# Substitutions in a nanobody against DNA gyrase subunit A

The target was subunit A of DNA gyrase, the enzyme that supercoils bacterial DNA, from Nocardioides sp. 616; the sequence used may represent a single domain. The binding site was largely helical, with adjoining loops, and mixed nonpolar patches with charged side chains.

Target sequence: MRDRDSEISASAQLQLARDELLVVEAVEAAASNAHGVLDVLLTSSDAESAVEALQEQFGLTQIQAHVVMDMQFRRVTQIERRKFRERCEALIERIRDIEAQTHRS

Starting nanobody sequence: QVQLVETGGGLVQPGGSLRLSCTASGFTLKYFSVTWYRQAPGKQRELVAVIFGLNGETNYTDSVRGRFTISRDNTKNMVYLQMNSLKPEDTAVYYCNVPSLDSWGQGTQVTVSS

Predicted starting complex, target first:
């Protein structure tokens, strides 16, 4: 019995995918508006106030604002922005697939 | 730079224990879900355990449930995999991964000799 399943539960897979999407969406949005993000950082007195301003001005959650603060500059390049957009799309599809698998009736 | 480094692998007899560590640098680990994967020779990489960034909950594949424990130390920016009751089938290269950043370590070899 112990060796029959090699995958985590569907609910855990769904939670992981949603956590990933939360982060990836924030990176994609910030990279796609890099000038706006940088302007917020440059006009903020410290990291704490920048986190608050990102939440207010871009509608980010606190977690997402911290993700954006730690985002590597390479994410703003054209190829990286496209990769993150494609990851968002793939994660949305994966979430839909997992939800469809769990909706049996 | 975003980096993950695994340590703690080695050779151990069946029934033994090892503790793997994953050290993160360049980002604050506590906000991210962290997974351990393993890849045995000639097999596809498989997910072993996850610790969720938002709430700290954990989950495991059935083959390791009850034997492995994933945990996190946010003050050290580290994630651990405590592996007990090791079996030869646990032999693999173990990788930590932050899926949301597509960030992987180089892996650490665990060998359980029969």
């Amino acid at each position: 019995m112990r060796d029959r399943d090699s995958e985590i539960s569907a609910s855990a897979q769904l939670q992981l995918a949603r956590d990933e999407l939360l982060v990836v969406e924030a990176v994609e949005a910030a990279a796609s508006n890099a000038h706006g993000v940088l302007d917020v950082l440059l006009t903020s007195s410290d990291a704490e106030s920048a986190v608050e301003a990102l939440q207010e001005q871009f509608g980010l959650t606190q977690i997402q604002a911290h993700v954006v603060m730690d985002m590597q500059f390479r994410r703003v390049t054209q190829i990286e922005r496209r990769k993150f957009r494609e990851r968002c799309e793939a994660l949305i599809e994966r979430i839909r697939d997992i939800e469809a698998q769990t909706h049996r009736s | 730079q975003v980096q993950l480094v695994e340590t703690g692998g080695g050779l151990v007899q069946p029934g033994g224990s090892l503790r793997l560590s994953c050290t993160a640098s360049g980002f604050t680990l506590k906000y991210f879900s962290v997974t351990w994967y393993r890849q045995a020779p000639g097999k596809q990489r498989e997910l072993v355990a996850v610790i969720f960034g938002l709430n700290g909950e954990t989950n495991y594949t059935d083959s390791v449930r009850g034997r492995f424990t994933i945990s996190r130390d946010n003050t050290k920016n580290m994630v651990y995999l405590q592996m007990n009751s090791l079996k030869p089938e646990d032999t693999a290269v173990y990788y930590c991964n932050v899926p949301s950043l597509d960030s992987w370590g180089q892996g650490t070899q665990v060998t359980v000799s029969s």

Every structure and binding outcome described here was computed, with no experimental measurement behind it. Residues are numbered sequentially along each chain, not by an antibody scheme, and belong to the nanobody unless assigned to the target.

All three binding loops met the target in the starting model. In CDR1, Tyr31 and Phe32 covered a mostly nonpolar surface, while Ser33 hydrogen-bonded to target Asp19. Phe52, Leu54 and Asn59 of CDR2 lay along the target helix from Ala12 to Leu22. In CDR3, the backbone of Pro99 and Ser100 hydrogen-bonded to target Arg87. This design served as the first running best.

## Valine in place of Leu54, isoleucine in place of Asn59

With valine at 54 and isoleucine at 59, the binder was predicted to underperform the running best. In CDR2, Leu54 had rested against target Asp19, Leu22 and Ile63, and Asn59 against target Ala12. The mutant could not be placed reliably, and neither substitution could be blamed individually. Both were dropped.

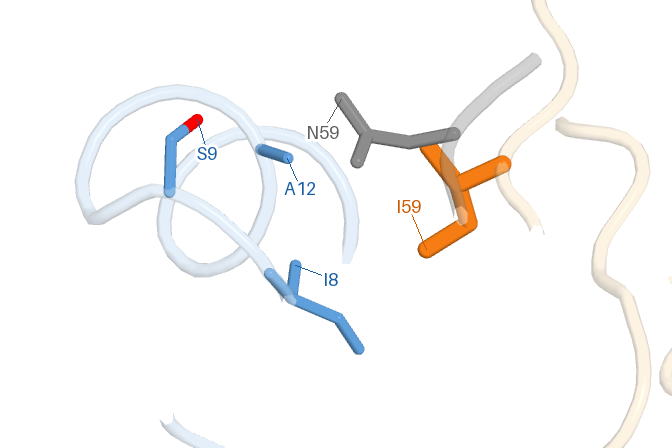
Isoleucine (new side chain, orange) in place of Asn59 (old side chain, gray), with target Ile8, Ser9 and Ala12 (blue). Only one of the repeated predictions is pictured each time, with dashes for its possible hydrogen bonds; some don't hold up in repeat predictions, and the text doesn't count them.

## Aspartate in place of Gly26, lysine in place of Tyr31

This double CDR1 mutant was classed as strongly affinity-lowering in the prediction, and its position on the target was uncertain. Gly26 had only grazed target Asp70, whereas Tyr31 had lain against target Ile63 and His66. Losing the ring may have mattered, as may bringing a second carboxylate near target Asp70.

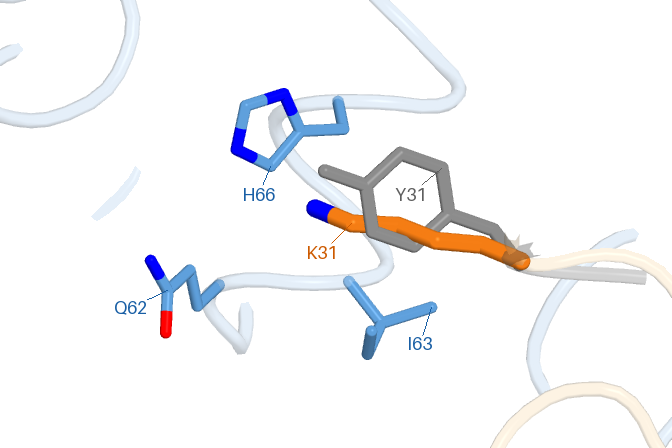
Lysine in place of Tyr31, overlaid on the earlier design's pose, with target Gln62, Ile63 and His66.

## Histidine in place of Phe27

Bearing histidine at 27, the binder was expected to bind less strongly. Phe27, in CDR1, had made only marginal contact with target Asp70, and the mutant gave no dependable model of the complex, so the contacts did not explain the loss.

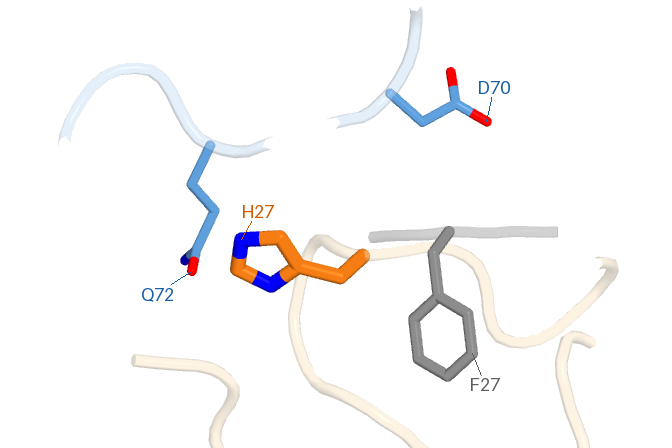
Histidine in place of Phe27, with target Asp70 and Gln72.

## Alanine in place of Ser100

Predicted binding held with alanine at 100. This CDR3 residue still touched target Val23 and kept its backbone hydrogen bond to target Arg87, a bond that needs no side-chain hydroxyl. Its contact with target Glu20 lapsed, as did that of Tyr31 with target Ile63, at no evident cost. The starting design remained the running best.

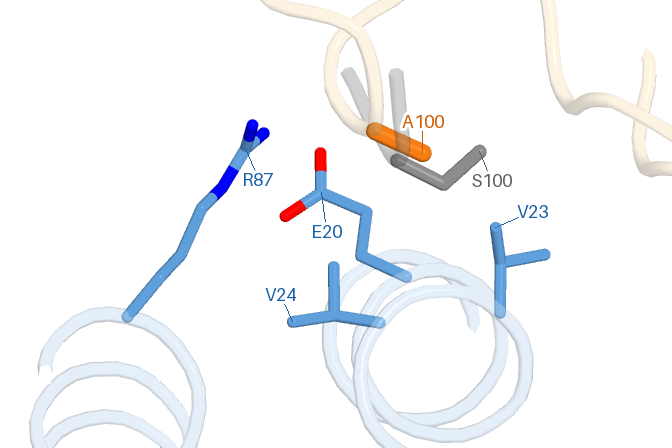
Alanine in place of Ser100, with target Glu20, Val23, Val24 and Arg87.

## Leucine in place of Phe52, tyrosine in place of Leu101

With leucine at 52 and tyrosine at 101, the modelled binder appeared to outbind the running best by a wide margin. In CDR3, Leu101 had merely brushed target Val23 and Arg87, but tyrosine reached target Arg75 and Phe84. An aromatic ring suits such neighbours, since it can lie against both an arginine and another ring.

In CDR2, Leu52 kept the contacts with target Gln15 and Leu16 but not Ala12. Ser33 lost its hydrogen bond to target Asp19, and Ser100 its contact with target Glu20. The new aromatic packing was a plausible source of the gain, although this mutant could not separate the two substitutions. Both were carried forward.

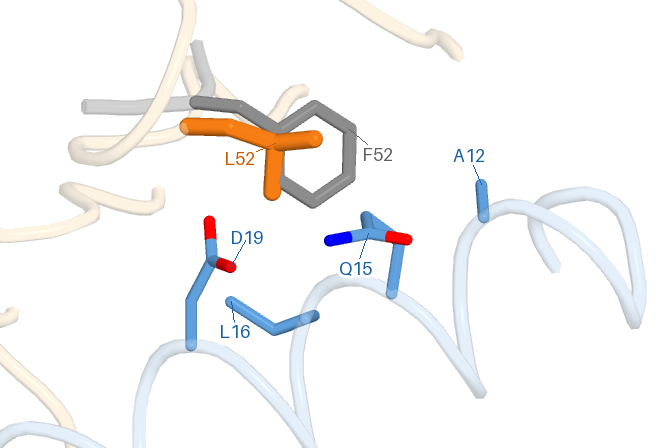
Leucine in place of Phe52, with target Ala12, Gln15, Leu16 and Asp19.

## Phenylalanine in place of Pro99

The mutant with phenylalanine at 99 was predicted to be sharply affinity-lowering. Proline had touched target Glu20 and hydrogen-bonded through its backbone to target Arg87, whereas the mutant found no well-defined binding position. Proline's rigidity may have shaped CDR3, or the bulkier ring may not have fitted.

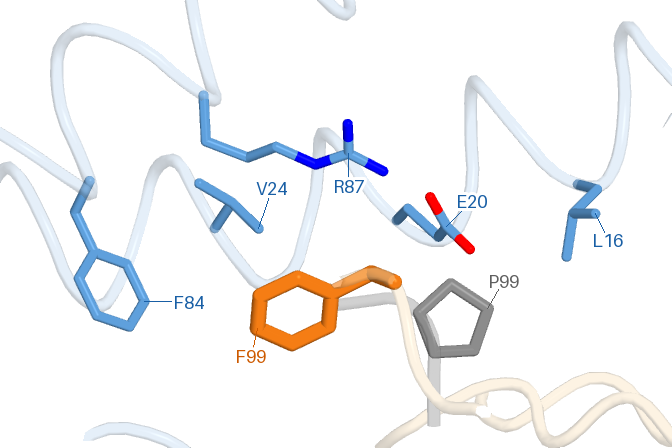
Phenylalanine in place of Pro99, with target Leu16, Glu20, Val24, Phe84 and Arg87.

## Glycine in place of Tyr31

Bearing glycine at 31, the binder was computed to bind far less strongly, and could not be positioned with confidence. Glycine removed the ring that had covered target Ile63 and His66, and probably loosened CDR1 as well. This single substitution suggested that losing tyrosine had also hurt the earlier lysine mutant.

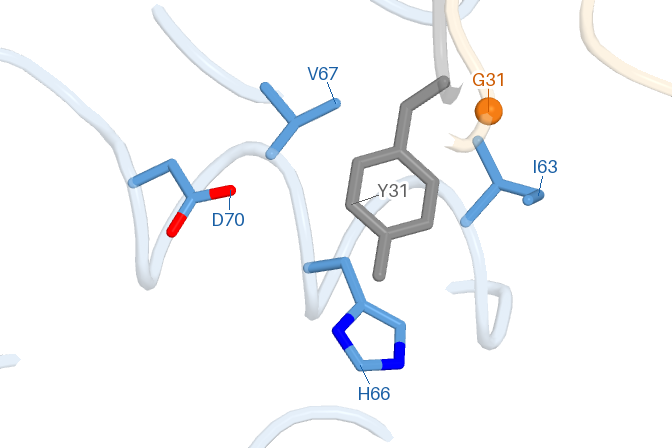
Glycine in place of Tyr31, with target Ile63, His66, Val67 and Asp70.

## Glutamate in place of Asp102

Predicted binding worsened greatly with glutamate at 102. Asp102, in CDR3, had made no persistent contact with the target, while the longer glutamate reached target Arg87 and formed a salt bridge. The contacts did not account for the loss, which showed that an attractive new ion pair need not improve a design.

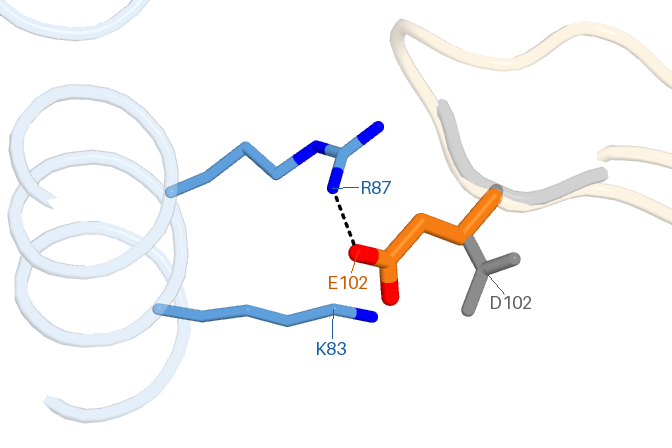
Glutamate in place of Asp102, with target Lys83 and Arg87.

## Phenylalanine in place of Leu54

With phenylalanine at 54, the binder was predicted to match the running best. Leu54 had touched target Asp19, Leu22 and Ile63, with a backbone hydrogen bond to the aspartate. Phenylalanine retained only the contact with target Ile63, implying that leucine's particular fit was dispensable. The substitution was not adopted.

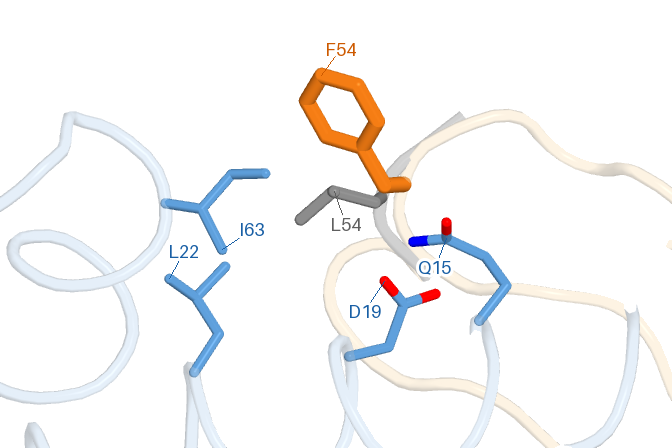
Phenylalanine in place of Leu54, with target Gln15, Asp19, Leu22 and Ile63.

## Lysine in place of Phe32

The mutant with lysine at 32 was computed to be strongly affinity-lowering. Phe32 had sat against target Val23 and Val67, but lysine made no lasting contact, probably because two valines offer nothing to compensate a buried charge. Elsewhere, Leu52 gained contact with target Asp19, and framework Thr61 parted from target Glu7.

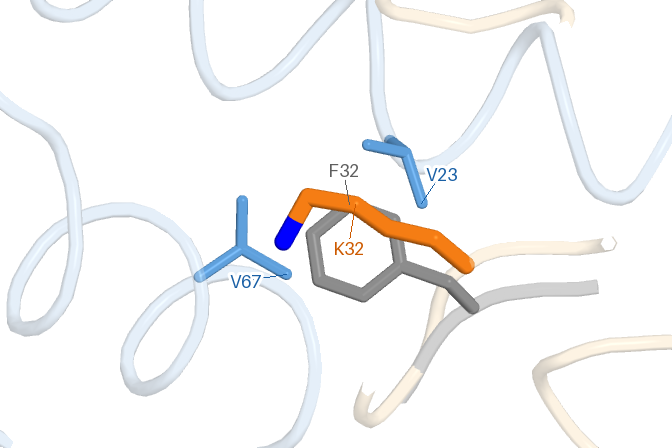
Lysine in place of Phe32, with target Val23 and Val67.

## Valine in place of Tyr101

Bearing valine at 101, the binder was expected to bind much less strongly. No reliable arrangement of the complex emerged. Although valine is hydrophobic, it was presumably too short to reproduce the ring's packing against target Arg75 and Phe84.

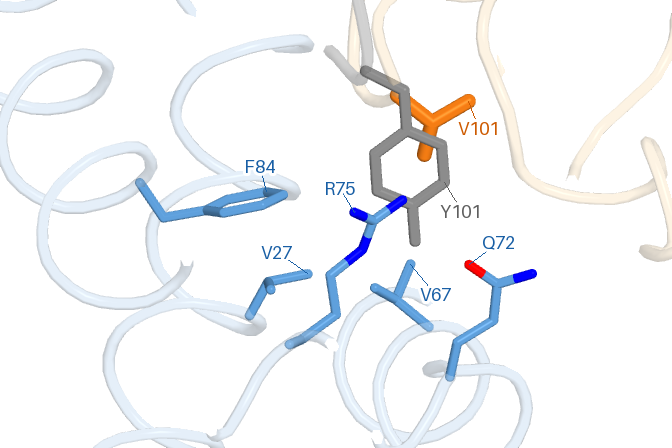
Valine in place of Tyr101, with target Val27, Val67, Gln72, Arg75 and Phe84.

## Aspartate in place of Tyr101

Modelled binding worsened severely with aspartate at 101, again leaving the placement unresolved. A carboxylate could in principle pair with target Arg75, but it is a poor partner for target Phe84. The position seemed to need a broad packing surface more than a complementary charge.

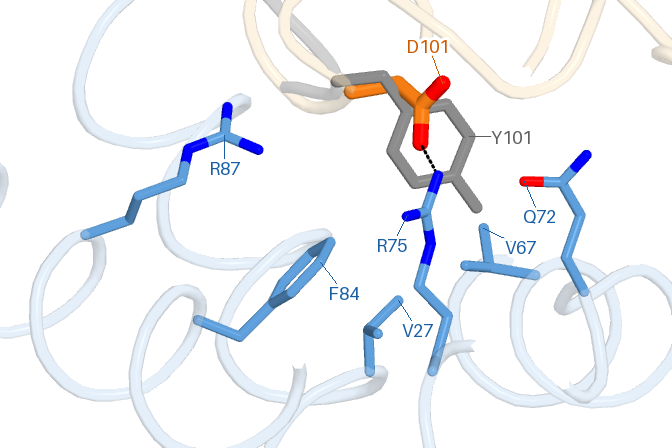
Aspartate in place of Tyr101, with target Val27, Val67, Gln72, Arg75, Phe84 and Arg87.

## Threonine in place of Leu54

With threonine at 54, the binder was predicted to outbind the running best. Threonine gave up target Leu22 but still touched target Asp19 and Ile63. It kept the backbone hydrogen bond to the aspartate and added one through its hydroxyl, which leucine could not supply.

Its neighbours also engaged target Asp19: Ser33 and the Gly53 backbone formed hydrogen bonds, and Leu52 came into contact. Surrounding the carboxylate with donors probably outweighed the lost nonpolar contact. Thr54 joined Leu52 and Tyr101 in the running best.

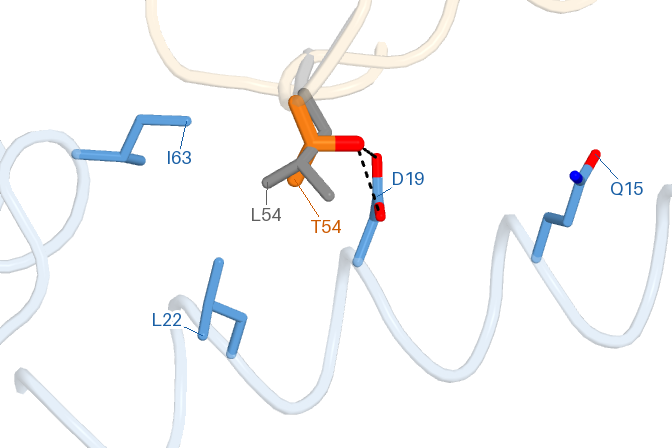
Threonine in place of Leu54, with target Gln15, Asp19, Leu22 and Ile63.

## Histidine in place of Phe27, in the Thr54 design

In this background, histidine at 27 was predicted to be affinity-preserving. Phe27 had only skimmed target Gln72, and histidine had no consistent partner. Val2 and the Gly26 backbone lost their interactions with target Gln72, and Thr28 its hydrogen bond to target Asp70, so these seemed to contribute little. The same substitution had harmed the starting design, indicating that its effect depended on context. Phe27 was retained.

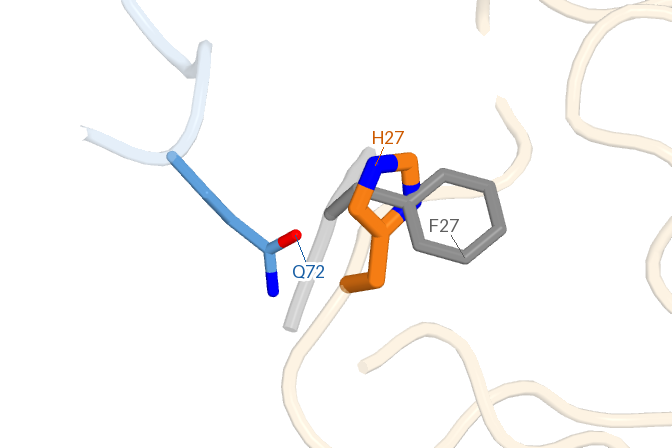
Histidine in place of Phe27, with target Gln72.

## Phenylalanine in place of Leu52, leucine in place of Thr54

Bearing both original CDR2 residues again, the binder was computed to bind far less strongly. Leu54 regained target Leu22 but lacked threonine's hydrogen bonds to target Asp19, and Phe52 did not touch that aspartate. Val2, Thr28 and Phe32 also lost contacts with target Gln72, Asp70 and Val67, respectively. The decline exceeded the earlier gain from threonine alone, suggesting that Leu52 made its own contribution.

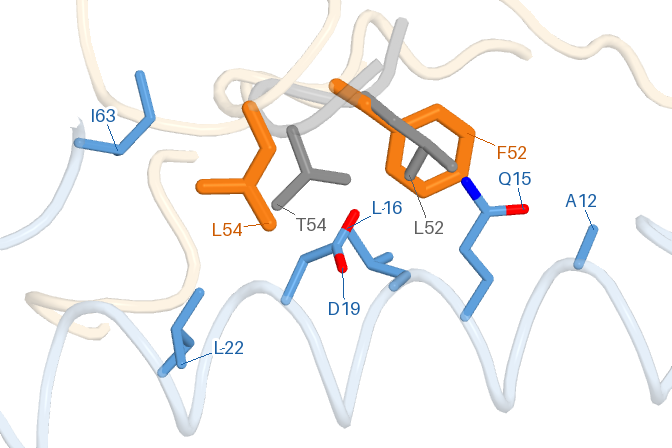
Phenylalanine in place of Leu52 and leucine in place of Thr54, with target Ala12, Gln15, Leu16, Asp19, Leu22 and Ile63.

## Leucine in place of Phe32

Predicted binding improved with leucine at 32. Phenylalanine had touched target Val23 and Val67, and leucine touched only the former, so the contacts alone did not explain the gain. Leucine, unlike lysine, preserved the nonpolar character of this CDR1 position, and its smaller size may have eased the fit. It was carried forward.

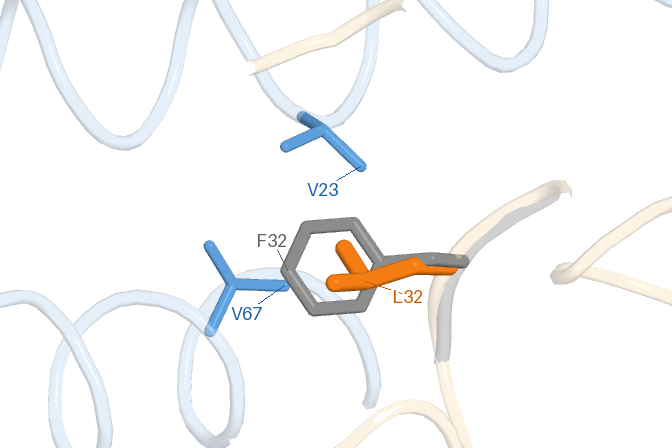
Leucine in place of Phe32, with target Val23 and Val67.

## Lysine in place of Thr28, alanine in place of Val50

With lysine at 28 and alanine at 50, the modelled binder appeared to match the running best. In CDR1, lysine turned a glancing contact with target Asp70 into a salt bridge. In CDR2, alanine touched target Leu16 as valine had, and Thr35 now joined it. The substitutions may each have been neutral or may have offset one another; neither was kept.

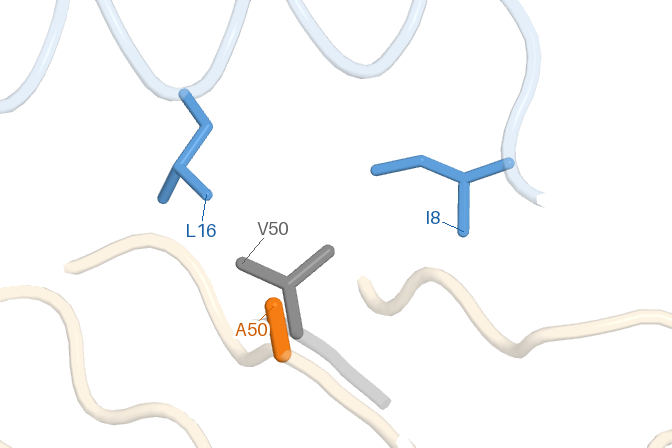
Alanine in place of Val50, with target Ile8 and Leu16.

## Leucine in place of Tyr101

The return to leucine at 101 was predicted to be affinity-lowering. Leucine lost the packing against target Arg75 and Phe84 and scarcely reached target Arg87, while Leu52 parted from target Asp19. New interactions of Thr28 with target Asp70 and Ser100 with target Glu20 evidently did not compensate. This mutant isolated a benefit of tyrosine, which had first been introduced together with Leu52.

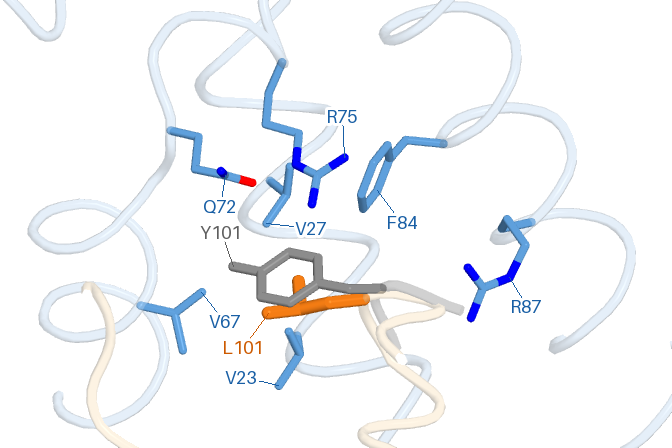
Leucine in place of Tyr101, with target Val23, Val27, Val67, Gln72, Arg75, Phe84 and Arg87.

## Proline in place of Gly53

Bearing proline at 53, the binder was expected to bind less strongly. Proline has no backbone amide hydrogen, and it touched target Asp19 without making glycine's hydrogen bond. Thr54 lost its hydrogen bonds to that aspartate and Leu52 its contact, so disruption of the CDR2 network was the likely cause. Gly53 was retained.

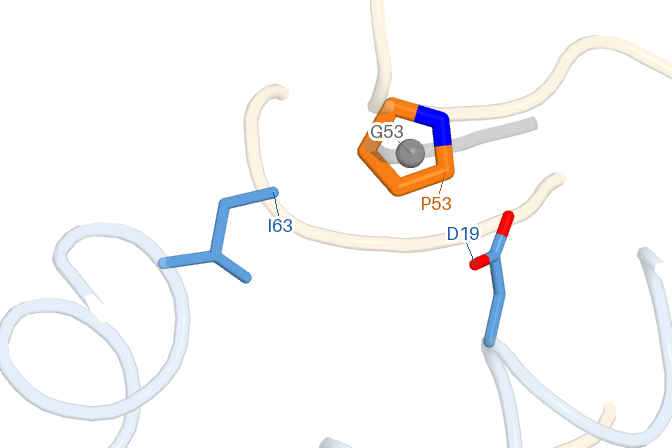
Proline in place of Gly53, with target Asp19 and Ile63.

## The final design and what the target wants

The best design carried leucine in place of Phe32, leucine in place of Phe52, threonine in place of Leu54 and tyrosine in place of Leu101. It was predicted to bind far better than the starting nanobody, and its interface was modelled with confidence.

Final nanobody sequence: QVQLVETGGGLVQPGGSLRLSCTASGFTLKYLSVTWYRQAPGKQRELVAVILGTNGETNYTDSVRGRFTISRDNTKNMVYLQMNSLKPEDTAVYYCNVPSYDSWGQGTQVTVSS

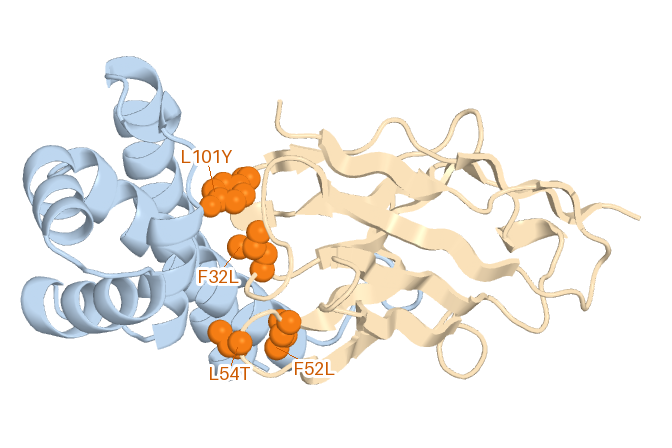
The final complex, with the target in pale blue, the binder in pale orange and the side chains that differ from the start as orange spheres.

The predictions favored a binder that surrounded target Asp19 with hydrogen-bond donors: hydroxyls at 33 and 54, and backbone amides at 53 and 54. Around this polar centre they favored leucine at 52 against target Gln15 and Leu16, and a medium-sized nonpolar residue at 32 against target Val23. Tyrosine was preferred at 31, against target Ile63 and His66, and at 101, against target Arg75 and Phe84. Pro99, beside target Glu20 and Arg87, was best left alone.

The predictions disfavored lysine at 32, proline at 53, a bulky ring at 99, glutamate at 102 and removal of either tyrosine. Neither mutant with a new salt bridge, to target Asp70 or Arg87, improved predicted binding, whereas aromatic packing and hydrogen bonds to target Asp19 accompanied clear gains.